Student: The target is a DUF6504 domain-containing protein from Actinomycetota, possibly just one domain of it, and the binder is a 92-residue minibinder.

Target sequence: MIAVDENVKVLTNRAGEPVRFSWRNGSYQVTSRPERWYSRKSWWLEASRAQRGIGSEVLEVEMWRITASKGISSPSEFELLHSQTNDRWQLVRIFG

Starting binder: GEELKRIIRKYYPEIKQIVKEVDEDFIEEVARALEKGEELPEENEEMLEQIAEFVKGILKDREDIKKEGVSEEELLRVVKEVILEVILEENQ

Predicted complex (target, then binder):
């Protein structure tokens, strides 16, 4: 497991599920059914920036576990974070 | 321009793969609207924009595209045009 914590660009389907992401000049195709859960991992960071707004209640982030590959490379397992408030995606970690 | 569009078409297989990954119904819905000359529903327009922004992001740093010196706005417009061509071809 490798911690990354880098911004990425993610393409989603109509259900909001990641289907491809771009990281460090690589394009990764999702090859498994993505798994989603919600977390408060970055809540205080998001809340401190967004506390100027009304309704600065608990901001949950959408977490994703996916298998993806770059080109014909062997797939790796990735964990993505989606901040719905600013529509940003982050690659949190890579699993070996 | 026509030169930019010709260059982007060199990436047609990659663009085609990306479009096919999104949603089968999206392709059919967009192709049908284009064939009838109808405006796209807002949801489909938003999806097209998302795909185009993603493709623009991966292409903008390619040497042949950088050499053209086009704005990101023009690149996005031409990428959208190529995506629509892909959608029409896939729906045949």
């Amino acid at each position: 497991m490798i911690a990354v914590d880098e911004n990425v660009k993610v393409l989603t389907n109509r259900a909001g599920e990641p289907v491809r992401f771009s990281w460090r000049n690589g394009s990764y195709q999702v090859t498994s059914r993505p798994e989603r859960w919600y977390s408060r991992k970055s809540w205080w960071l998001e809340a401190s920036r967004a506390q100027r707004g009304i309704g600065s209640e608990v901001l949950e982030v959408e977490m994703w576990r996916i298998t993806a590959s770059k080109g014909i490379s062997s797939p790796s397992e990735f964990e993505l974070l989606h901040s719905q408030t600013n529509d940003r995606w982050q690659l949190v970690r890579i699993f070996g | 321009g026509e030169e930019l569009k010709r260059i982007i078409r060199k990436y047609y297989p990659e663009i085609k793969q990306i479009v096919k990954e999104v949603d089968e119904d999206f392709i059919e819905e967009v192709a049908r609207a284009l064939e009838k000359g109808e405006e796209l529903p807002e949801e489909n327009e938003e999806m097209l924009e998302q795909i185009a922004e993603f493709v623009k992001g991966i292409l903008k740093d390619r040497e042949d595209i950088k050499k053209e010196g086009v704005s990101e706005e023009e690149l996005l417009r031409v990428v959208k045009e190529v995506i629509l061509e892909v959608i029409l071809e896939e729906n045949q």

Where do they meet?

Tutor: Mostly along the target's strands, at Lys9 through Asn13, Val19 through Ser22, Ser27 and Gln29, with Arg14 in a loop. The binder covers this site chiefly with its first three helices. All the structures and binding outcomes we discuss come from a model, and none is measured.

Student: Let's compare each mutant with its parent, the best binder up to that point. What happens with Ile7Ala and Asp23Glu?

Tutor: Predicted binding is improved, and this mutant becomes the parent. In the binder's loop, Asp23 only rests against the target's Arg14. Glu23, one carbon longer, adds a salt bridge to that arginine, a hydrogen bond to its backbone and contact with neighboring Asn13. Position 7 has no lasting target contact either way, so the added reach is the likelier cause, though it isn't isolated.

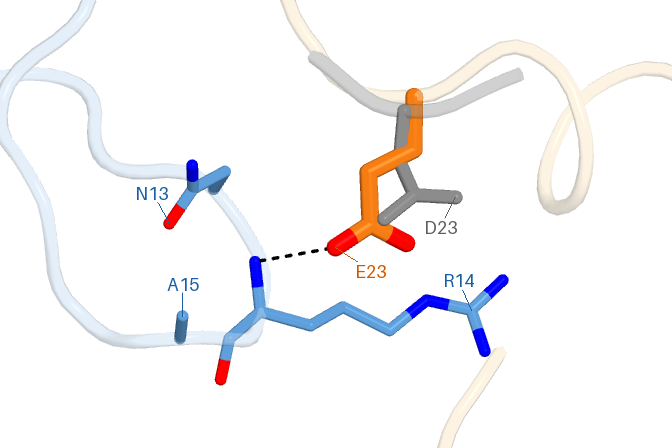
Asp23Glu beside the target's Asn13, Arg14 and Ala15, with the old side chain gray, the new one orange and target residues blue. These views use one predicted model apiece and draw its polar contacts as dashes; the text goes by what most predictions agree on, which may be fewer bonds.

Student: And Phe26Met with Ile51Thr?

Tutor: That mutant is far less likely to bind, by the model. Phe26, in helix 2, lies against the target's Arg14, whereas methionine only grazes it, and the binder's Glu23 loses its salt bridge and its contact with the target's Asn13. Position 51 just brushes the target's Leu11 before and after. A flat ring may support the arginine better, but a polar Thr51 could also unsettle helix 3.

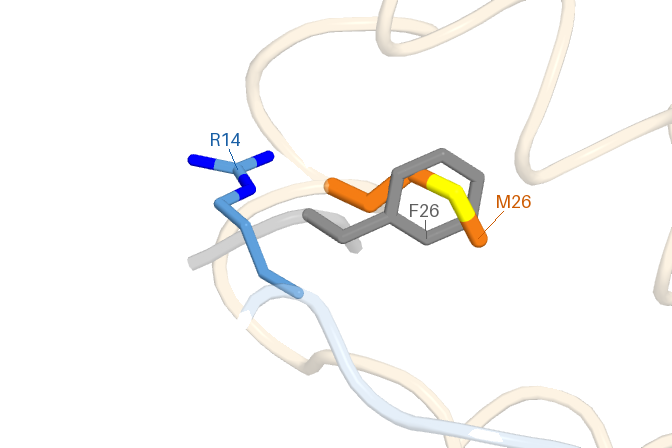
Phe26Met next to the target's Arg14.

Student: What about Phe26Tyr and Phe54Thr?

Tutor: They are expected to hurt badly, and the model cannot place the binder reliably. In the parent, Phe54 of helix 3 spans the target's Lys9, Val10, Leu11, Arg20, Phe21 and Ser22. Threonine is probably too small to cover that patch, although the hydroxyl added at 26, near the target's Arg14, may contribute.

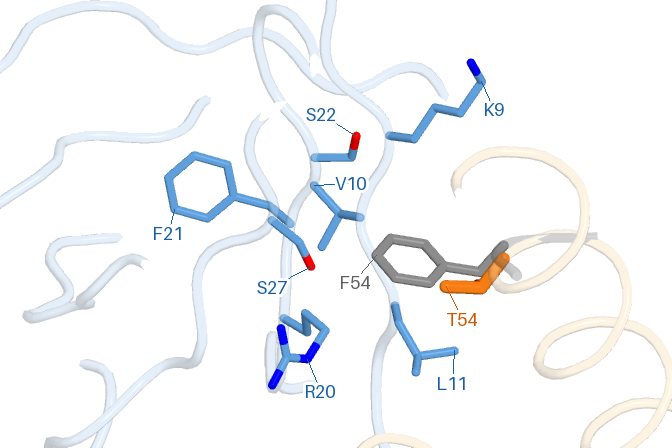
Phe54Thr overlaid on the parent's pose, with the target's Lys9 to Leu11, Arg20 to Ser22, and Ser27.

Student: How do Ile18Arg and Glu23Ala fare?

Tutor: Predicted binding is sharply reduced, with no trustworthy complex to inspect. Ile18, in helix 1, leans on the target's Arg20, so arginine there would bring like charges together. Alanine at 23 cannot make a salt bridge to the target's Arg14. Either could be responsible.

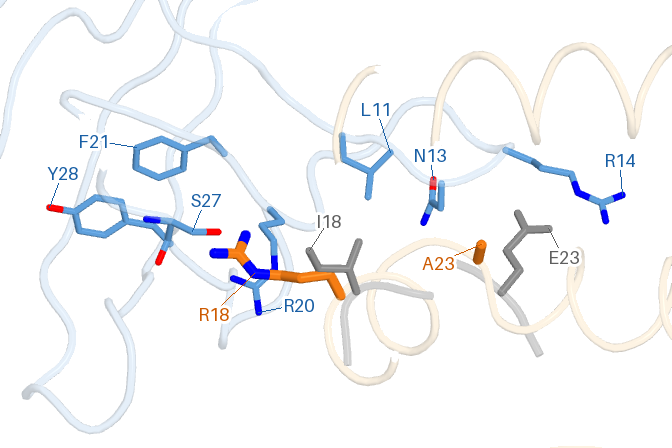
Ile18Arg and Glu23Ala overlaid on the parent's pose, near target residues including Arg14 and Arg20.

Student: Suppose we make Glu23Asp, Phe26Trp and Lys67Arg.

Tutor: Predicted binding is essentially unchanged, so the parent stays. Asp23 still touches the target's Arg14 but gives up the salt bridge and hydrogen bond. Trp26 meets the arginine as phenylalanine does, and position 67 stays off the interface. The larger ring might offset the shorter acid, but the contacts don't establish that.

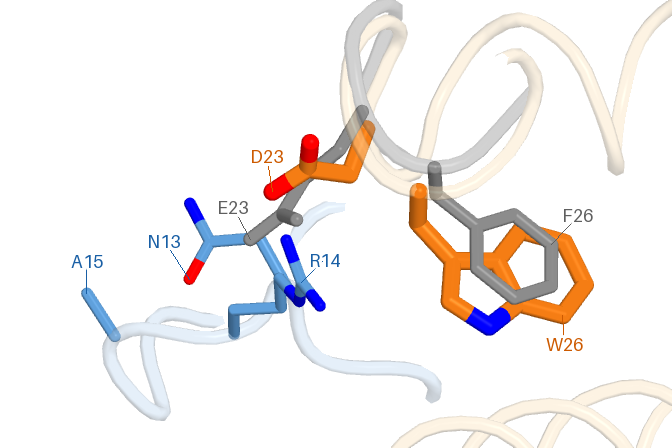
Glu23Asp and Phe26Trp beside the target's Asn13, Arg14 and Ala15.

Student: What of Glu21Ala, Phe26Asp and Glu43Asp?

Tutor: This mutant is much inferior by the score, and its placement is uncertain. In the parent, Glu21 of helix 1 forms a salt bridge with the target's Arg20 and a hydrogen bond with the target's Gln29, and alanine can do neither. Asp26 removes the ring beside the target's Arg14, while Asp43 shortens an acid paired with that arginine. The blame can't be divided.

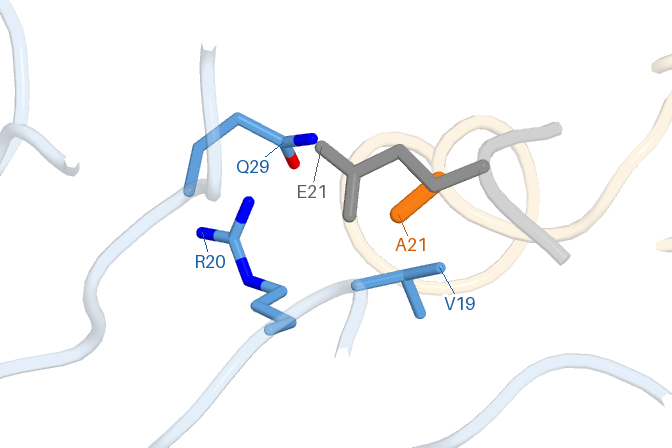
Glu21Ala by the target's Val19, Arg20 and Gln29.

Student: And Gln17His with Met47Asn?

Tutor: The pair is expected to reduce affinity greatly, and no dependable binding mode emerges. Gln17 only skims the target's Arg20 and Gln29, but Met47, in helix 3, lies along the target's Asn13 and Arg14. Asparagine may be too short to replace it, though the histidine can't be cleared.

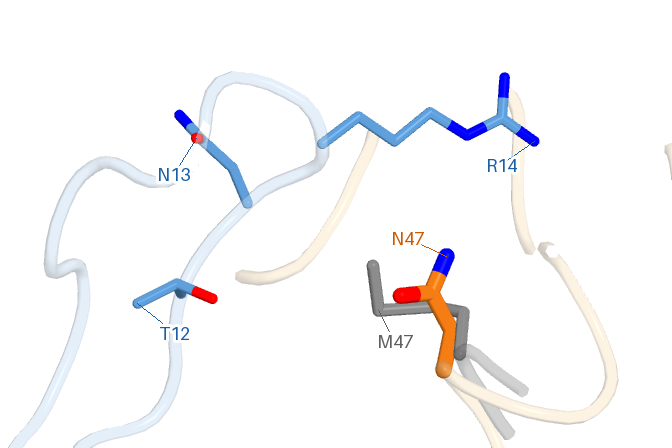
Met47Asn near the target's Thr12, Asn13 and Arg14.

Student: What do Glu21His and Phe26Ala do?

Tutor: By the model, the mutant is much less likely to bind, and where it would sit is unclear. Histidine lacks the negative charge that pairs Glu21 with the target's Arg20, and alanine takes the ring away from the target's Arg14. Plausibly, both arginines lose support at once.

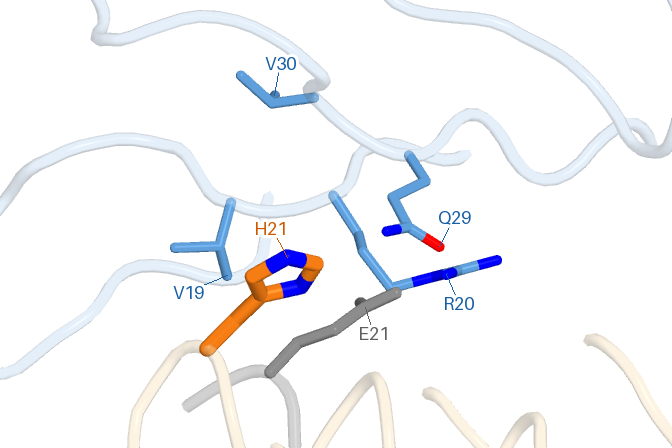
Glu21His with the target's Val19, Arg20, Gln29 and Val30.

Student: How about Asp25Glu and Gly57Val?

Tutor: Together they are expected to enhance affinity, and both are carried forward. Gly57, in helix 3, hardly reaches the target's Lys9, while valine settles against it, presumably along the lysine's hydrocarbon stretch. Replacing glycine may also steady the helix. Position 25 remains at the fringe of the target's Arg14, and the binder's Phe26 loosens from that arginine. Valine offers the clearer explanation, without being tested alone.

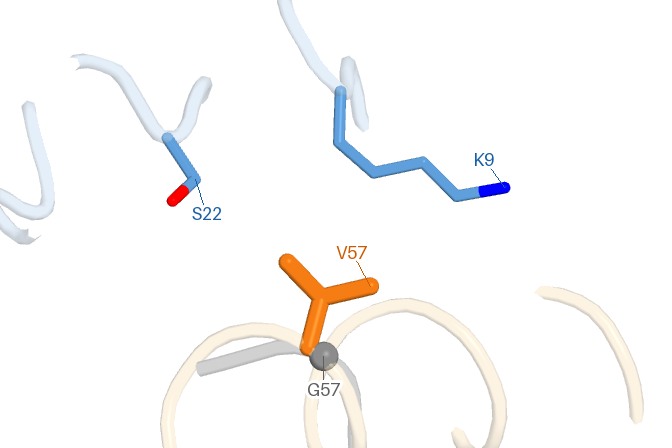
Gly57Val beside the target's Lys9 and Ser22.

Student: What comes of Gln17Leu, Met47Phe and Ile58Leu?

Tutor: Predicted binding is reduced. Phe47 adds the target's Thr12 to methionine's contacts, Leu58 reaches the target's Ser27, Leu17 stays marginal, and Phe26 regains the target's Arg14. However, the binder's Glu43 loses that arginine, salt bridge included, and its Val22 leaves the target's Leu11. The new bulk may shift the binder off more valuable interactions.

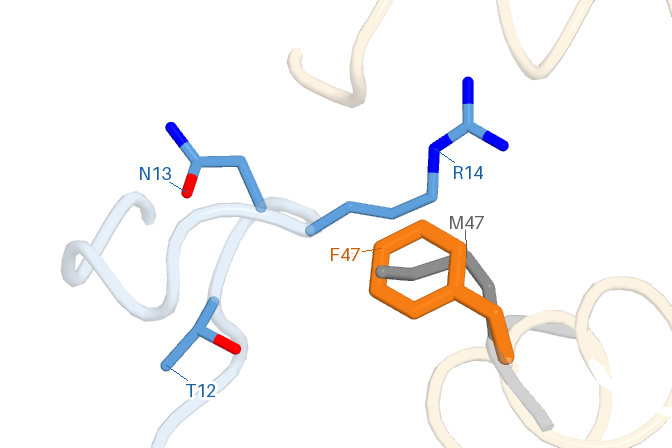
Met47Phe alongside the target's Thr12, Asn13 and Arg14.

Student: And Glu21Tyr with Glu25Asp?

Tutor: These are expected to hurt considerably. Tyr21 loses the salt bridge to the target's Arg20 and the hydrogen bond to the target's Gln29, which it now only brushes. Asp25 drops a faint contact with the target's Arg14. Since earlier parents carry Asp25, losing the acid at 21 is the stronger suspect.

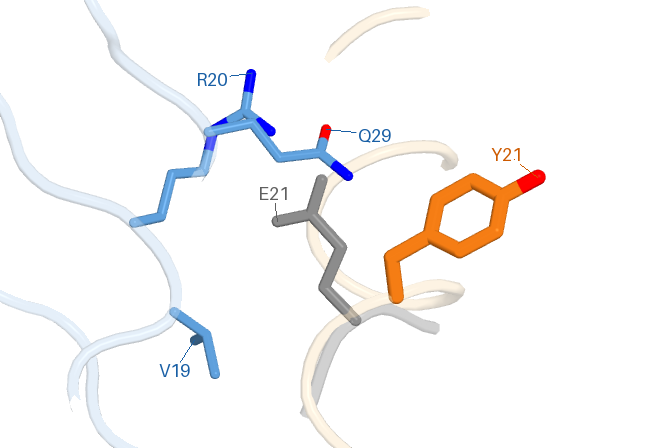
Glu21Tyr near the target's Val19, Arg20 and Gln29.

Student: What happens with Asn44Trp and Gln50Met?

Tutor: The mutant is inferior by the score. Both changes trade hydrogen bonds from helix 3 for simple contact. Trp44 touches the target's Arg14 without bonding to it, and Met50 keeps the target's Leu11 but loses the bonds to Thr12. The binder's Glu25 gains a salt bridge to the arginine, but its Glu23 and Glu29 lose theirs, and Met47 slips off the target's Asn13. This stretch seems to need polar partners.

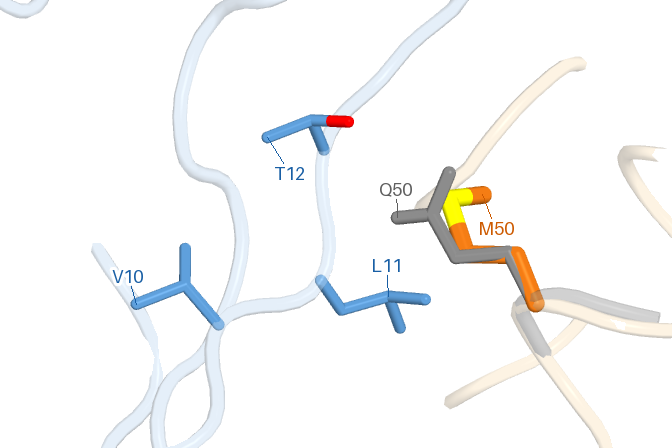
Gln50Met by the target's Val10, Leu11 and Thr12.

Student: And Met47Gln plus Gln50Asn?

Tutor: Predicted binding stays about level, and neither is kept. The shorter Asn50 loses its hydrogen bonds to the target's Thr12 and most of its contact with Leu11. Gln47 now bonds to that threonine's backbone and still touches the target's Arg14, as Phe26 does again. One position may be taking over the other's job.

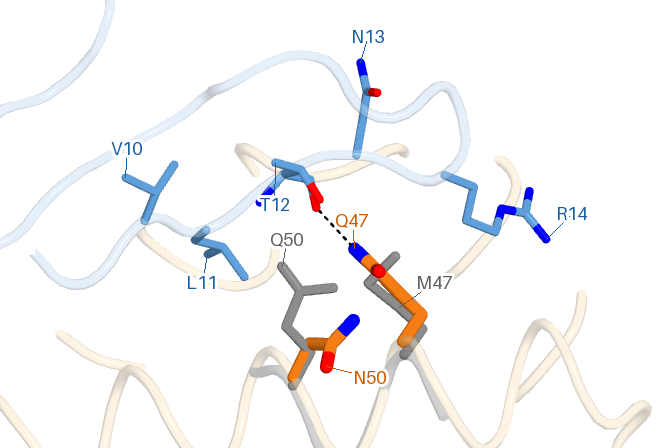
Met47Gln and Gln50Asn along the target's Val10 to Arg14.

Student: What about Phe26Trp, Glu43Asp and Ile51Ala?

Tutor: This mutant is superior by the score and becomes the parent. Trp26 lies against the target's Arg14, which the parent's phenylalanine only grazes, and a broad indole suits arginine's flat, charged end. Asp43 keeps the salt bridge with less surrounding contact, and Ala51, like isoleucine, scarcely meets the target's Leu11. Tryptophan is a plausible contributor, but it also appears in an earlier mutant with no net gain, so its setting may matter.

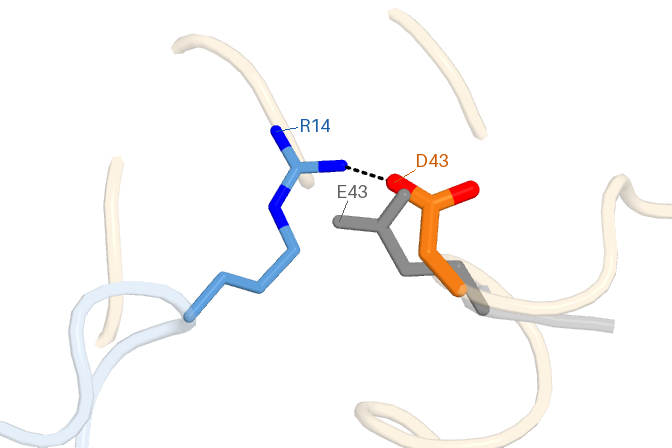
Glu43Asp next to the target's Arg14.

Student: How do Glu3Gly and Ile58Val turn out?

Tutor: The mutant is about as likely to bind as its parent, by the model, so the parent stands. Position 3 has no persistent target contact, and Val58 gives up only a slight touch on the target's Ser22. Both appear peripheral.

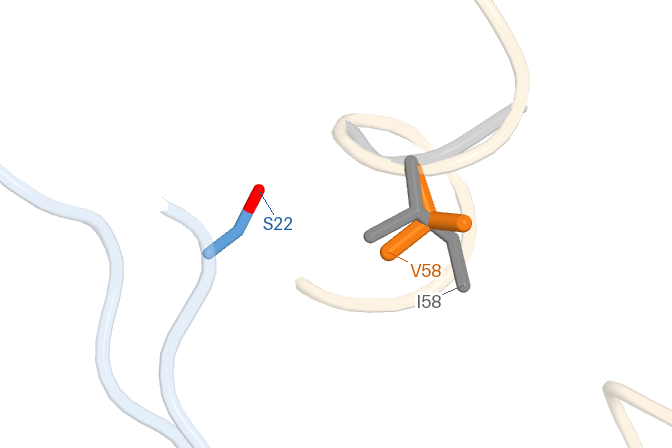
Ile58Val near the target's Ser22.

Student: And Glu23His, Trp26Tyr and Glu29Asn?

Tutor: Predicted binding falls steeply, and the model finds no convincing arrangement. In the parent, all three residues meet the target's Arg14, the glutamates through salt bridges. Removing both charges while shrinking the ring probably dismantles much of the arginine's cradle.

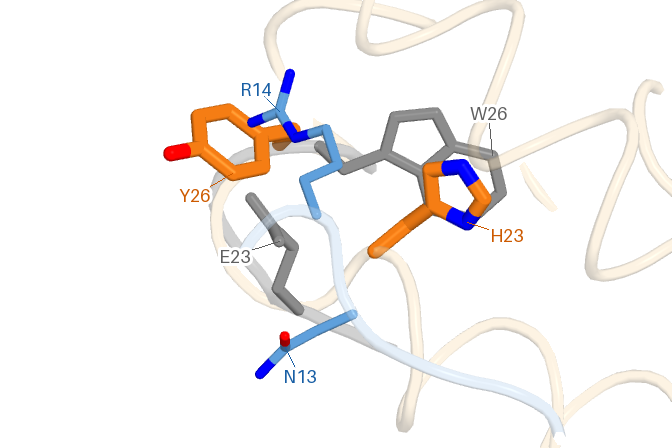
Glu23His and Trp26Tyr overlaid on the parent's pose, with the target's Asn13 and Arg14.

Student: Which design comes out best overall?

Tutor: The one carrying Ile7Ala, Asp23Glu, Asp25Glu, Phe26Trp, Glu43Asp, Ile51Ala and Gly57Val. Its predicted binding is greatly improved over the start, and the model is confident of its interface.

Final binder: GEELKRAIRKYYPEIKQIVKEVEEEWIEEVARALEKGEELPEDNEEMLEQAAEFVKVILKDREDIKKEGVSEEELLRVVKEVILEVILEENQ

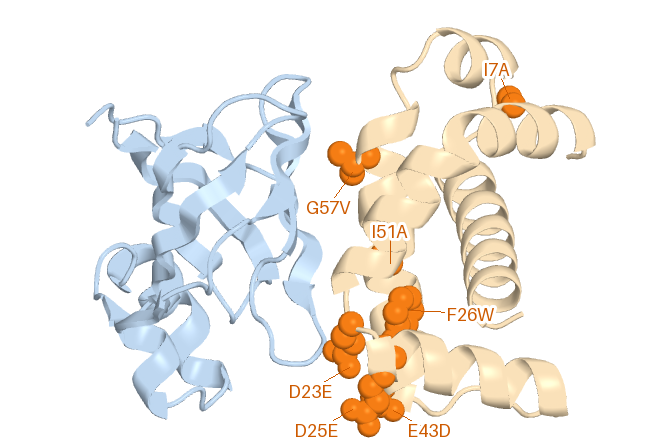
The final complex, with the target pale blue, the binder pale orange and side chains that differ from the start as orange spheres.

Student: So what does this target want from a binder?

Tutor: The predictions favor surrounding the target's Arg14 with acids at binder positions 23, 29 and 43, a tryptophan at 26, a hydrogen bond from Asn44 and a long side chain such as Met47. They favor Glu21 facing the target's Arg20 and Gln29, and a hydrogen-bonding partner for the target's Thr12, supplied by Gln50 or perhaps Gln47. Nonpolar side chains cover the rest, with Phe54 across the strands, Ile18 on the target's Arg20, Val22 on its Leu11 and Val57 on its Lys9.

They argue against removing those acids, putting a positive charge at 18, shrinking the rings at 26 and 54, or trading hydrogen bonds for bulk. Because every mutant combines changes, each preference for a single position remains an inference.